Binder Design Against an SCP2 Sterol-Binding Domain

The binder covers a mostly helical patch on the SCP2 sterol-binding domain-containing protein of a Thermoleophilia bacterium, where nonpolar side chains lie among polar ones. All structures and binding effects here are inferred by computation, not observed.

Target: MAETATVVAVFKDMEGKFKADKAAGIDATFQFDITGDGGGQWNAKIENGEATFSEGAAEAPTVTITALDEDWVNIVNGQLNPQMAFMTGKIKVKGDIGLATKLGTLFL

Starting design, a 77-residue minibinder: SNMTKEEKKEKAKELLREAAEELAEEYGSEVTKEAYDEFLEIIEGASEEQLLRFLDKEDIIQFLKFFVLIKKLRKAQ

Predicted complex (target, then binder):
């Protein structure tokens, strides 16, 4: 397992890996609704080339990603292919699906 | 469902062809064909449980659209 084995650790790692140079022209909010015992709600707001992670629900997210805690960790750590995860229901995407596809470029 | 695994696979392939025709108009034939071919291989190797997720046209459209958009992103890099 990668050193980011918990959902909390994964989001901290994503914040540290944010690629500002890939965020040009993006003003958007990702909502992450993670289920399971290790889950919770996080949001990432991208504005002016910066990303701000917060716990909780954003009021008007551009896209909402829902996944089980174990599946989310596996997706972020590269153990589960995101296309397969989407197709098999391990992640659900509501809203701007195009923005969701940029998640890896922005944070991983 | 009373469909066999092979009948589910054929239904999924039919829906994928329809979705590819629609998405090719919006995103272009080349990238959509690449995404289509990749998705087809997934259907061929899918378990019966996985195939149950591929029997609704709107779901197939969203799945294929996700593939197309990821391929477009990678080509722009």
């Amino acid at each position: 397992m990668a050193e980011t084995a918990t959902v909390v650790a994964v989001f901290k790692d994503m914040e540290g890996k944010f690629k500002a140079d890939k965020a040009a022209g993006i003003d958007a909010t990702f909502q992450f609704d993670i289920t399971g015992d290790g889950g919770g709600q996080w949001n990432a707001k991208i504005e002016n080339g910066e990303a701000t992670f917060s716990e909780g629900a954003a009021e008007a997210p551009t896209v909402t990603i829902t996944a089980l805690d174990e599946d989310w960790v596996n997706i972020v750590n590269g153990q589960l292919n995101p296309q397969m995860a989407f197709m098999t229901g391990k992640i659900k995407v509501k809203g701007d699906i195009g923005l969701a596809t940029k998640l890896g470029t922005l944070f991983l | 469902s009373n469909m066999t695994k092979e009948e589910k696979k054929e239904k999924a392939k039919e829906l994928l062809r329809e979705a590819a025709e629609e998405l090719a108009e919006e995103y272009g034939s080349e990238v959509t064909k690449e995404a289509y071919d990749e998705f087809l291989e997934i259907i061929e190797g899918a378990s019966e449980e996985q195939l149950l997720r591929f029997l609704d046209k709107e779901d197939i459209i969203q799945f294929l659209k996700f593939f197309v958009l990821i391929k477009k992103l990678r080509k722009a890099q």

Each design makes its swaps in the incumbent, the best binder so far, and is compared with it. Swapped residues are the binder's, and the residues they contact are the target's.

Design 1. Problem: The starting binder has no reliable pose, so its contacts are unknown. What do Phe63Ile and Phe67Leu in helix 4 do? Solution: The predicted effect is neutral. The pose stays uncertain, and the start remains the incumbent.

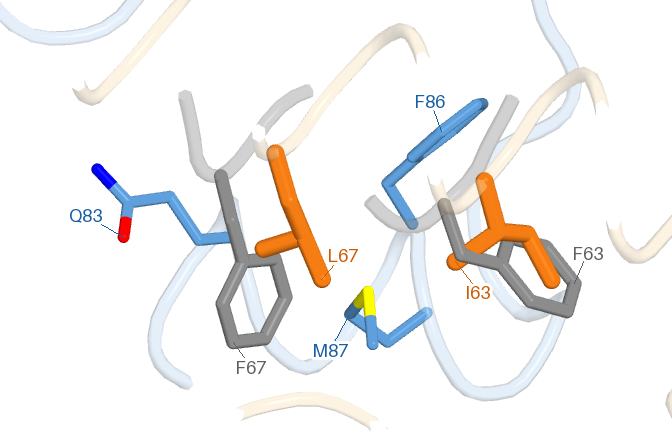
Phe63Ile and Phe67Leu with target Gln83, Phe86 and Met87; old side chains are gray, new ones orange and target residues blue. Each close-up shows one of several predicted models, with close polar atoms joined by dashes; the text counts only contacts that most of the models share.

Design 2. Problem: Glu25Lys alters helix 1 and Gln50Thr helix 3, again without known contacts. How does the pair fare? Solution: It is favored by the calculation and becomes the incumbent. A pose emerges in which Thr50 grazes target Thr88 and Lys25 has no lasting partner. So little contact does not explain the gain.

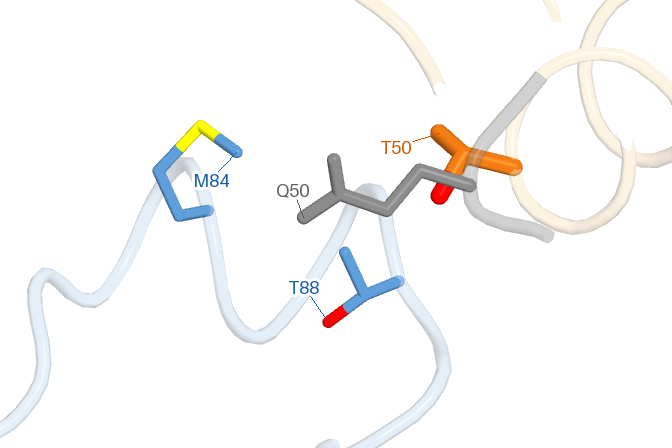
Gln50Thr with target Met84 and Thr88.

Design 3. Problem: Arg53 hydrogen-bonds to the backbone of target Phe86 and Met87 and rests against Met87 and Thr88, while Lys65 lies on Ile97. What follows from Arg53Pro and Lys65Leu? Solution: The predicted effect is strongly negative, and the pose becomes unreliable. Proline cannot donate those bonds and may distort helix 3, though Leu65 could share the blame.

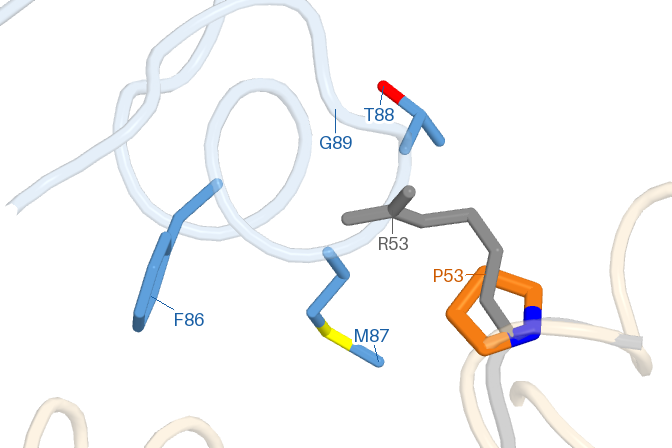
Arg53Pro, laid onto the earlier pose, with target Phe86, Met87, Thr88 and Gly89.

Design 4. Problem: Beside that same arginine, Phe54 contacts target Met87. What about Arg53Lys with Phe54Tyr? Solution: The calculation disfavors them and finds no dependable pose. Lysine keeps the charge but may not reproduce arginine's backbone bonds; the tyrosine's part cannot be separated.

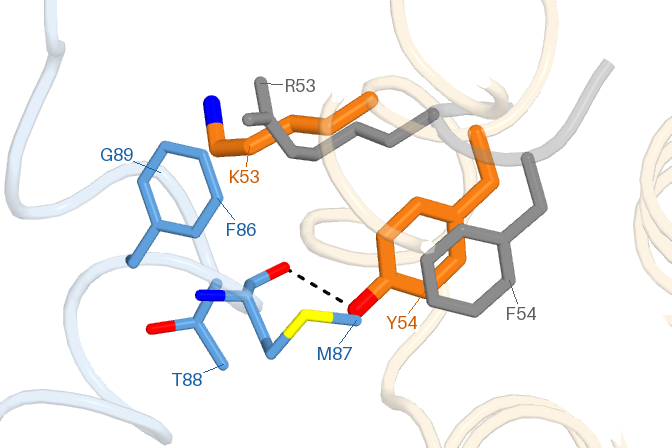
Arg53Lys and Phe54Tyr with target Phe86, Met87, Thr88 and Gly89.

Design 5. Problem: Phe54 sits against target Met87, and Gln77, at the binder's tail, brushes Thr105. How do Phe54Ala and Gln77Met compare? Solution: They are heavily disfavored by the calculation, with no settled pose. Removing the ring plausibly uncovers Met87, but neither swap is tested alone.

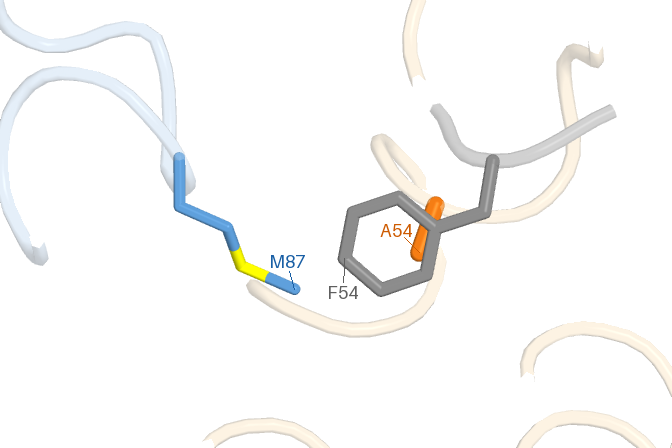
Phe54Ala with target Met87.

Design 6. Problem: Phe66 nestles among target Gln83, Phe86, Ile97 and Thr101, and Arg74 just reaches Gln83. What comes of Phe66Leu and Arg74Ile? Solution: The predicted effect is sharply negative, leaving the pose uncertain. Leucine may be too small to span this hollow, and isoleucine also removes a polar group near Gln83.

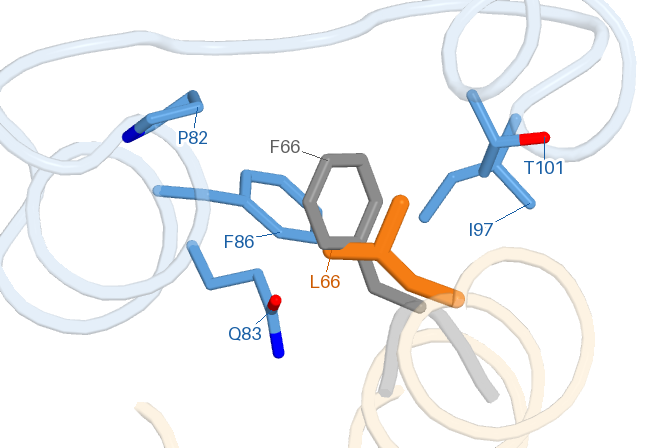
Phe66Leu with target Gln83, Phe86, Ile97 and Thr101.

Design 7. Problem: Ile42 in helix 2 leans on target Met84 and Met87, while Phe66 fills its hollow. What is the effect of Ile42Val and Phe66His? Solution: The calculation strongly disfavors the pair and cannot place the binder reliably. Valine is shorter and histidine smaller and more polar, so both probably weaken nonpolar packing.

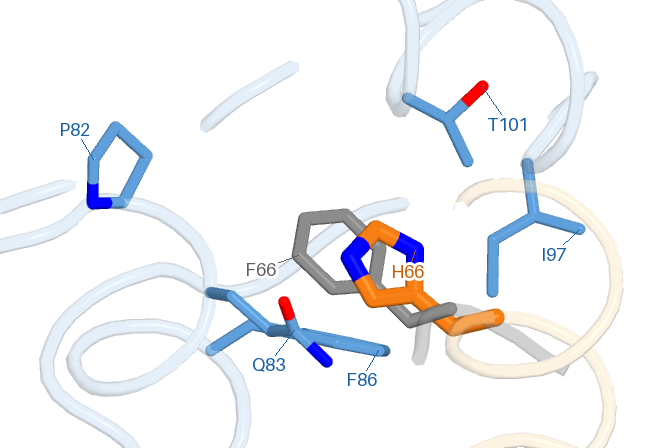
Phe66His with target Gln83, Phe86, Ile97 and Thr101.

Design 8. Problem: Lys8 has no consistent target contact, and Leu73 skims Thr101, Lys102 and Thr105. What do Lys8Met and Leu73Glu bring? Solution: The predicted effect is positive, and both are kept. Glu73 forms a salt bridge with Lys102 and packs against and hydrogen-bonds to Thr105, which binder Gln77 now bonds to as well. A carboxylate likely suits this polar edge, although Met8, still off the interface, might contribute.

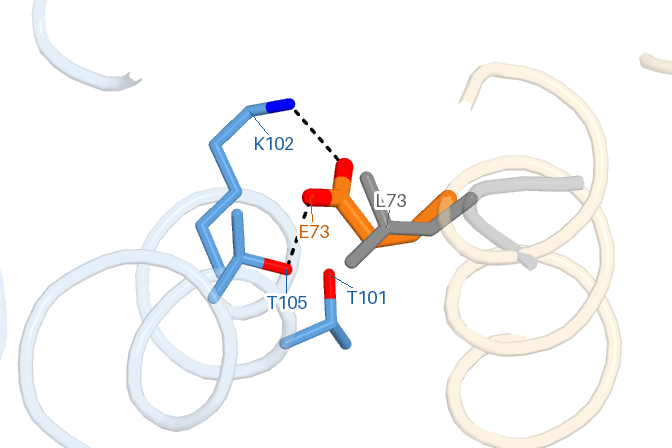
Leu73Glu with target Thr101, Lys102 and Thr105.

Design 9. Problem: Phe66 still contacts target Gln83, Phe86, Ile97 and Thr101, while Lys75 has no regular partner. How do Phe66Tyr and Lys75Arg perform? Solution: They are strongly disfavored by the calculation. Tyr66 keeps the old neighbors and adds Ala100, and Arg75 stays clear of the target. The contacts do not account for the loss.

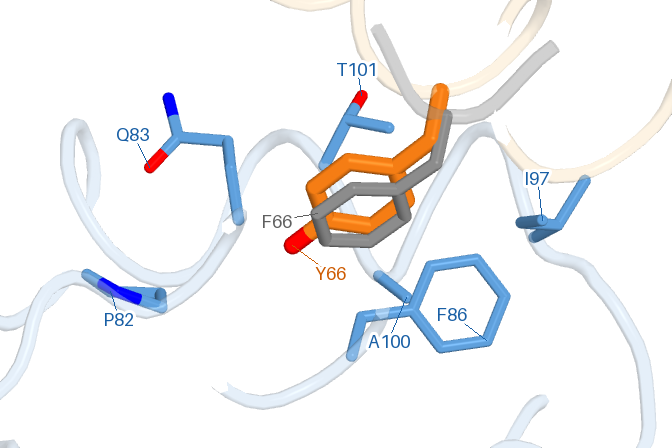
Phe66Tyr with target Gln83, Phe86, Ile97, Ala100 and Thr101.

Design 10. Problem: Phe63 lies across target Phe86 and Met87, near Phe66 in its hollow. What happens with Phe63Lys and Phe66Tyr? Solution: The predicted effect is negative. Both retain their packing, and Lys63 bonds to the Phe86 backbone. However, binder Ile42 leaves Met84, and binder Arg53 trades its Phe86 and Met87 backbone bonds for one to Thr88, moving against Gly89 and near the like-charged Lys92. These shifts may outweigh the new bond.

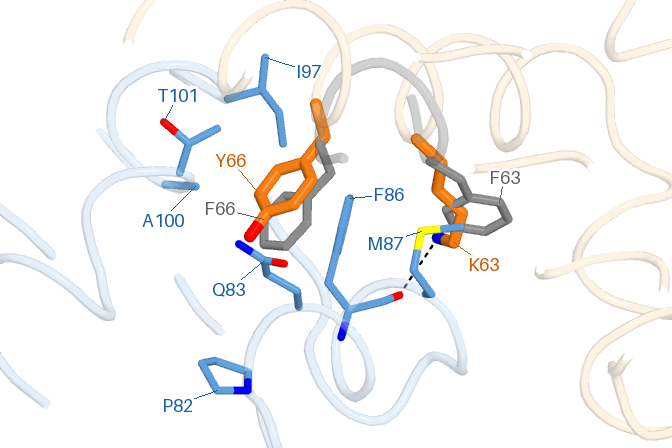
Phe63Lys and Phe66Tyr with target Gln83, Phe86, Met87, Ile97 and Thr101.

Design 11. Problem: Phe63 covers target Phe86 and Met87, and Phe67 touches Gln83 and Met87. What of Phe63Lys with Phe67Leu? Solution: The calculation strongly favors this design, the new incumbent. Lys63 keeps the packing and bonds to the Phe86 backbone, Leu67 holds only Met87, and binder Thr50 settles onto Thr88. Binder Arg53 again abandons Phe86 and Met87 for Gly89, near Lys92, so that move alone cannot explain design 10. Lysine's chain can cover nonpolar surface while its tip reaches a carbonyl, and the smaller leucine may give it room. The credit belongs to the pair.

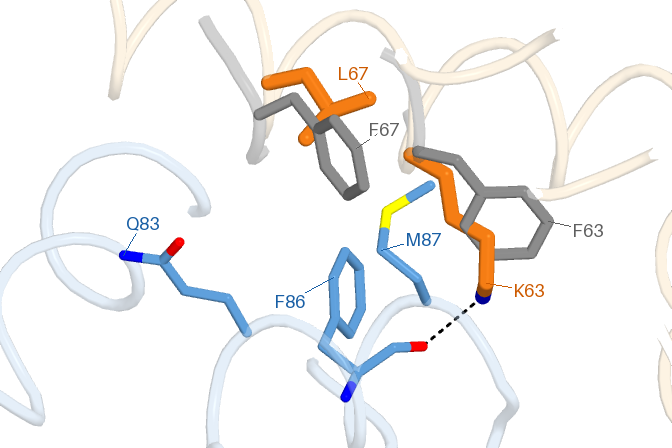
Phe63Lys and Phe67Leu with target Gln83, Phe86 and Met87.

Design 12. Problem: Glu30 makes no steady contact, and Phe66 has its usual neighbors. What results from Glu30Asp and Phe66Tyr? Solution: The predicted effect is negligible, so the incumbent stands. Asp30 stays off the target and Tyr66 packs as phenylalanine does. Tyrosine seems tolerable in this setting, so the earlier losses may depend on the surrounding sequence.

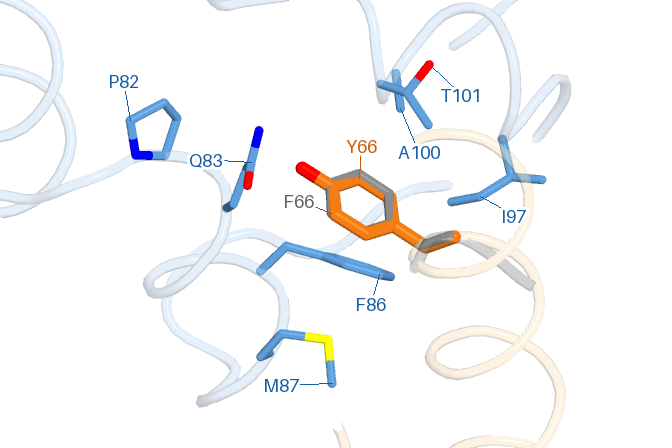
Phe66Tyr with target Gln83, Phe86, Ile97 and Thr101.

Design 13. Problem: Arg53 now rests on target Gly89 near Lys92, and Phe54 only brushes Met87. How do Arg53Ile and Phe54Tyr fare? Solution: They are favored by the calculation and carried forward. Tyr54 hydrogen-bonds to the Met87 backbone, while Ile53 lightly touches Thr88 and Gly89. The new bond and the relief of charge repulsion may both help. In design 4, which also has Tyr54, the arginine being replaced still holds the target backbone.

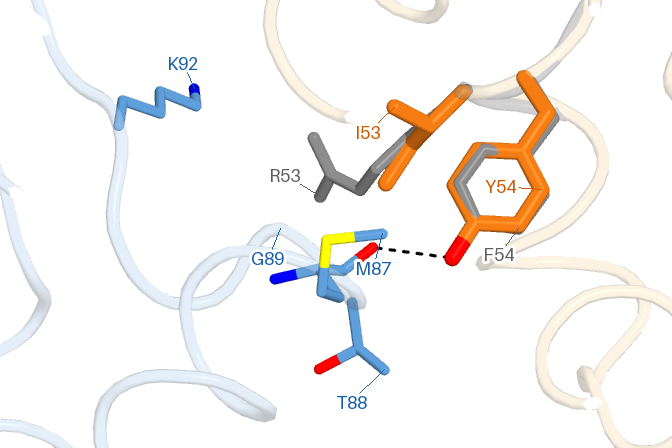
Arg53Ile and Phe54Tyr with target Met87, Thr88, Gly89 and Lys92.

Design 14. Problem: Lys65 contacts target Ile97, and Ile70 contacts Gln83 and Thr101. What do Lys65Ser and Ile70Met change? Solution: The calculation is essentially indifferent, and the incumbent stays. Ser65 loses Ile97 and Met70 keeps only Thr101, which suggests that the lost contacts matter little.

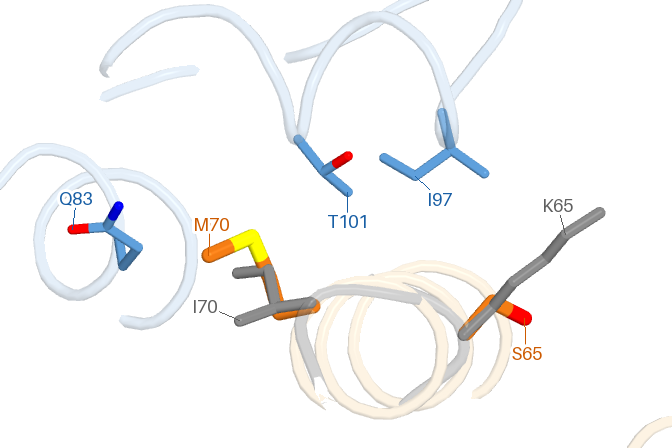
Lys65Ser and Ile70Met with target Gln83, Ile97 and Thr101.

Design 15. Problem: Ser29 has no stable partner, while Gln62 lies against target Phe86 and Ile97 and bonds to the Val93 backbone. What about Ser29Asp and Gln62Lys? Solution: The predicted effect is about nil, and neither is kept. Asp29 remains unengaged and Lys62 reproduces glutamine's contacts, so either long hydrogen-bond donor appears to serve.

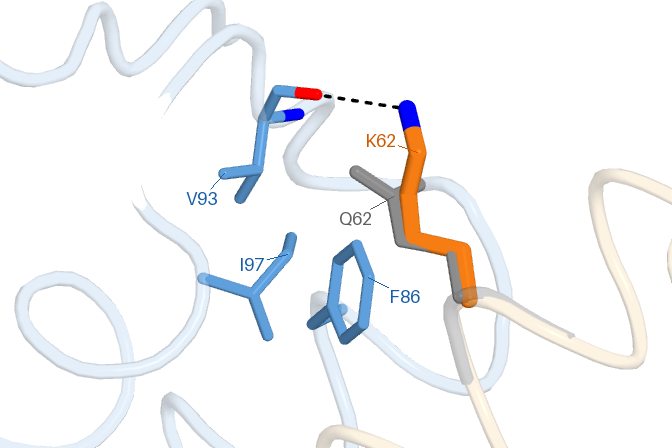
Gln62Lys with target Phe86, Val93 and Ile97.

Design 16. Problem: Lys65 rests on target Ile97 and Leu67 on Met87. What follows from Lys65Arg and Leu67Gly? Solution: The predicted effect is strongly negative. Arg65 keeps Ile97 and binder Phe66 gains Ala100, but Gly67 loses Met87 and merely grazes Gln83. Glycine is the likelier cause, since it removes packing and tends to destabilize helices.

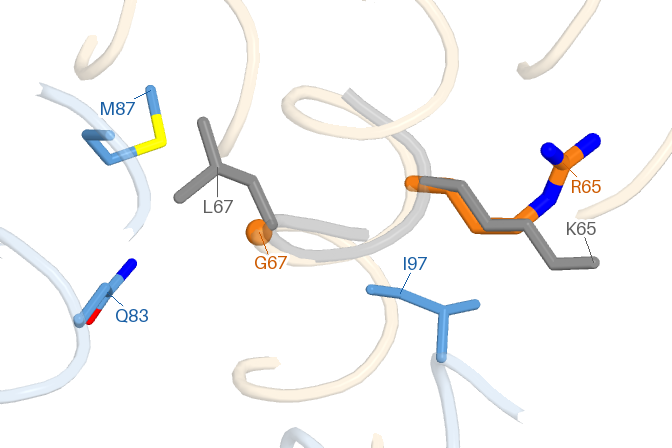
Lys65Arg and Leu67Gly with target Gln83, Met87 and Ile97.

The best overall is design 13, strongly favored over the start by the calculation and with a confidently predicted interface. It carries Lys8Met, Glu25Lys, Gln50Thr, Arg53Ile, Phe54Tyr, Phe63Lys, Phe67Leu and Leu73Glu.

Final sequence: SNMTKEEMKEKAKELLREAAEELAKEYGSEVTKEAYDEFLEIIEGASEETLLIYLDKEDIIQKLKFLVLIKKERKAQ

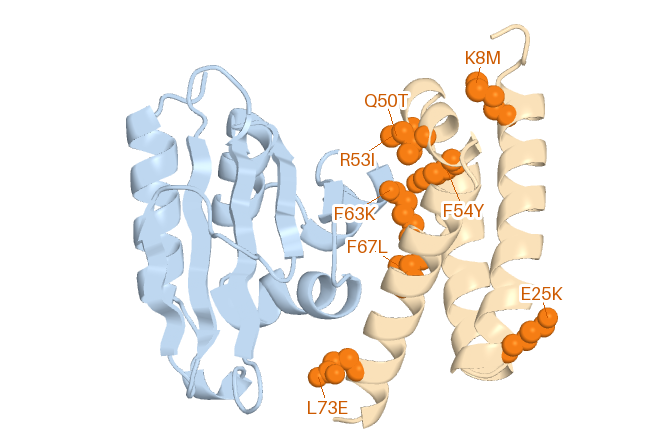
The final complex, with the target pale blue, the binder pale orange and side chains that differ from the start as orange spheres.

For this target, the predictions favor nonpolar cover around Met84 and Met87, supplied by binder Phe39, Ile42 and Leu67, with binder Thr50 against target Thr88. They favor a large aromatic ring at binder position 66, among target Gln83, Phe86, Ile97 and Thr101; phenylalanine is the safer choice, since no tyrosine design improves on it. Binder positions 65 and 70, which flank that ring, seem more permissive.

The predictions also favor side chains that reach the target's exposed backbone: binder Tyr54 to Met87, Lys63 (paired with Leu67) to Phe86, and glutamine or lysine at 62 to Val93. At the polar edge, binder Glu73 meets target Lys102 and binder Arg74 bonds to target Gln83. Although every swap is judged alongside another, the results argue against proline at binder position 53, alanine at 54, leucine or histidine at 66 and glycine at 67. Once Lys63 holds the target backbone, a positive charge at 53, close to target Lys92, also looks best avoided.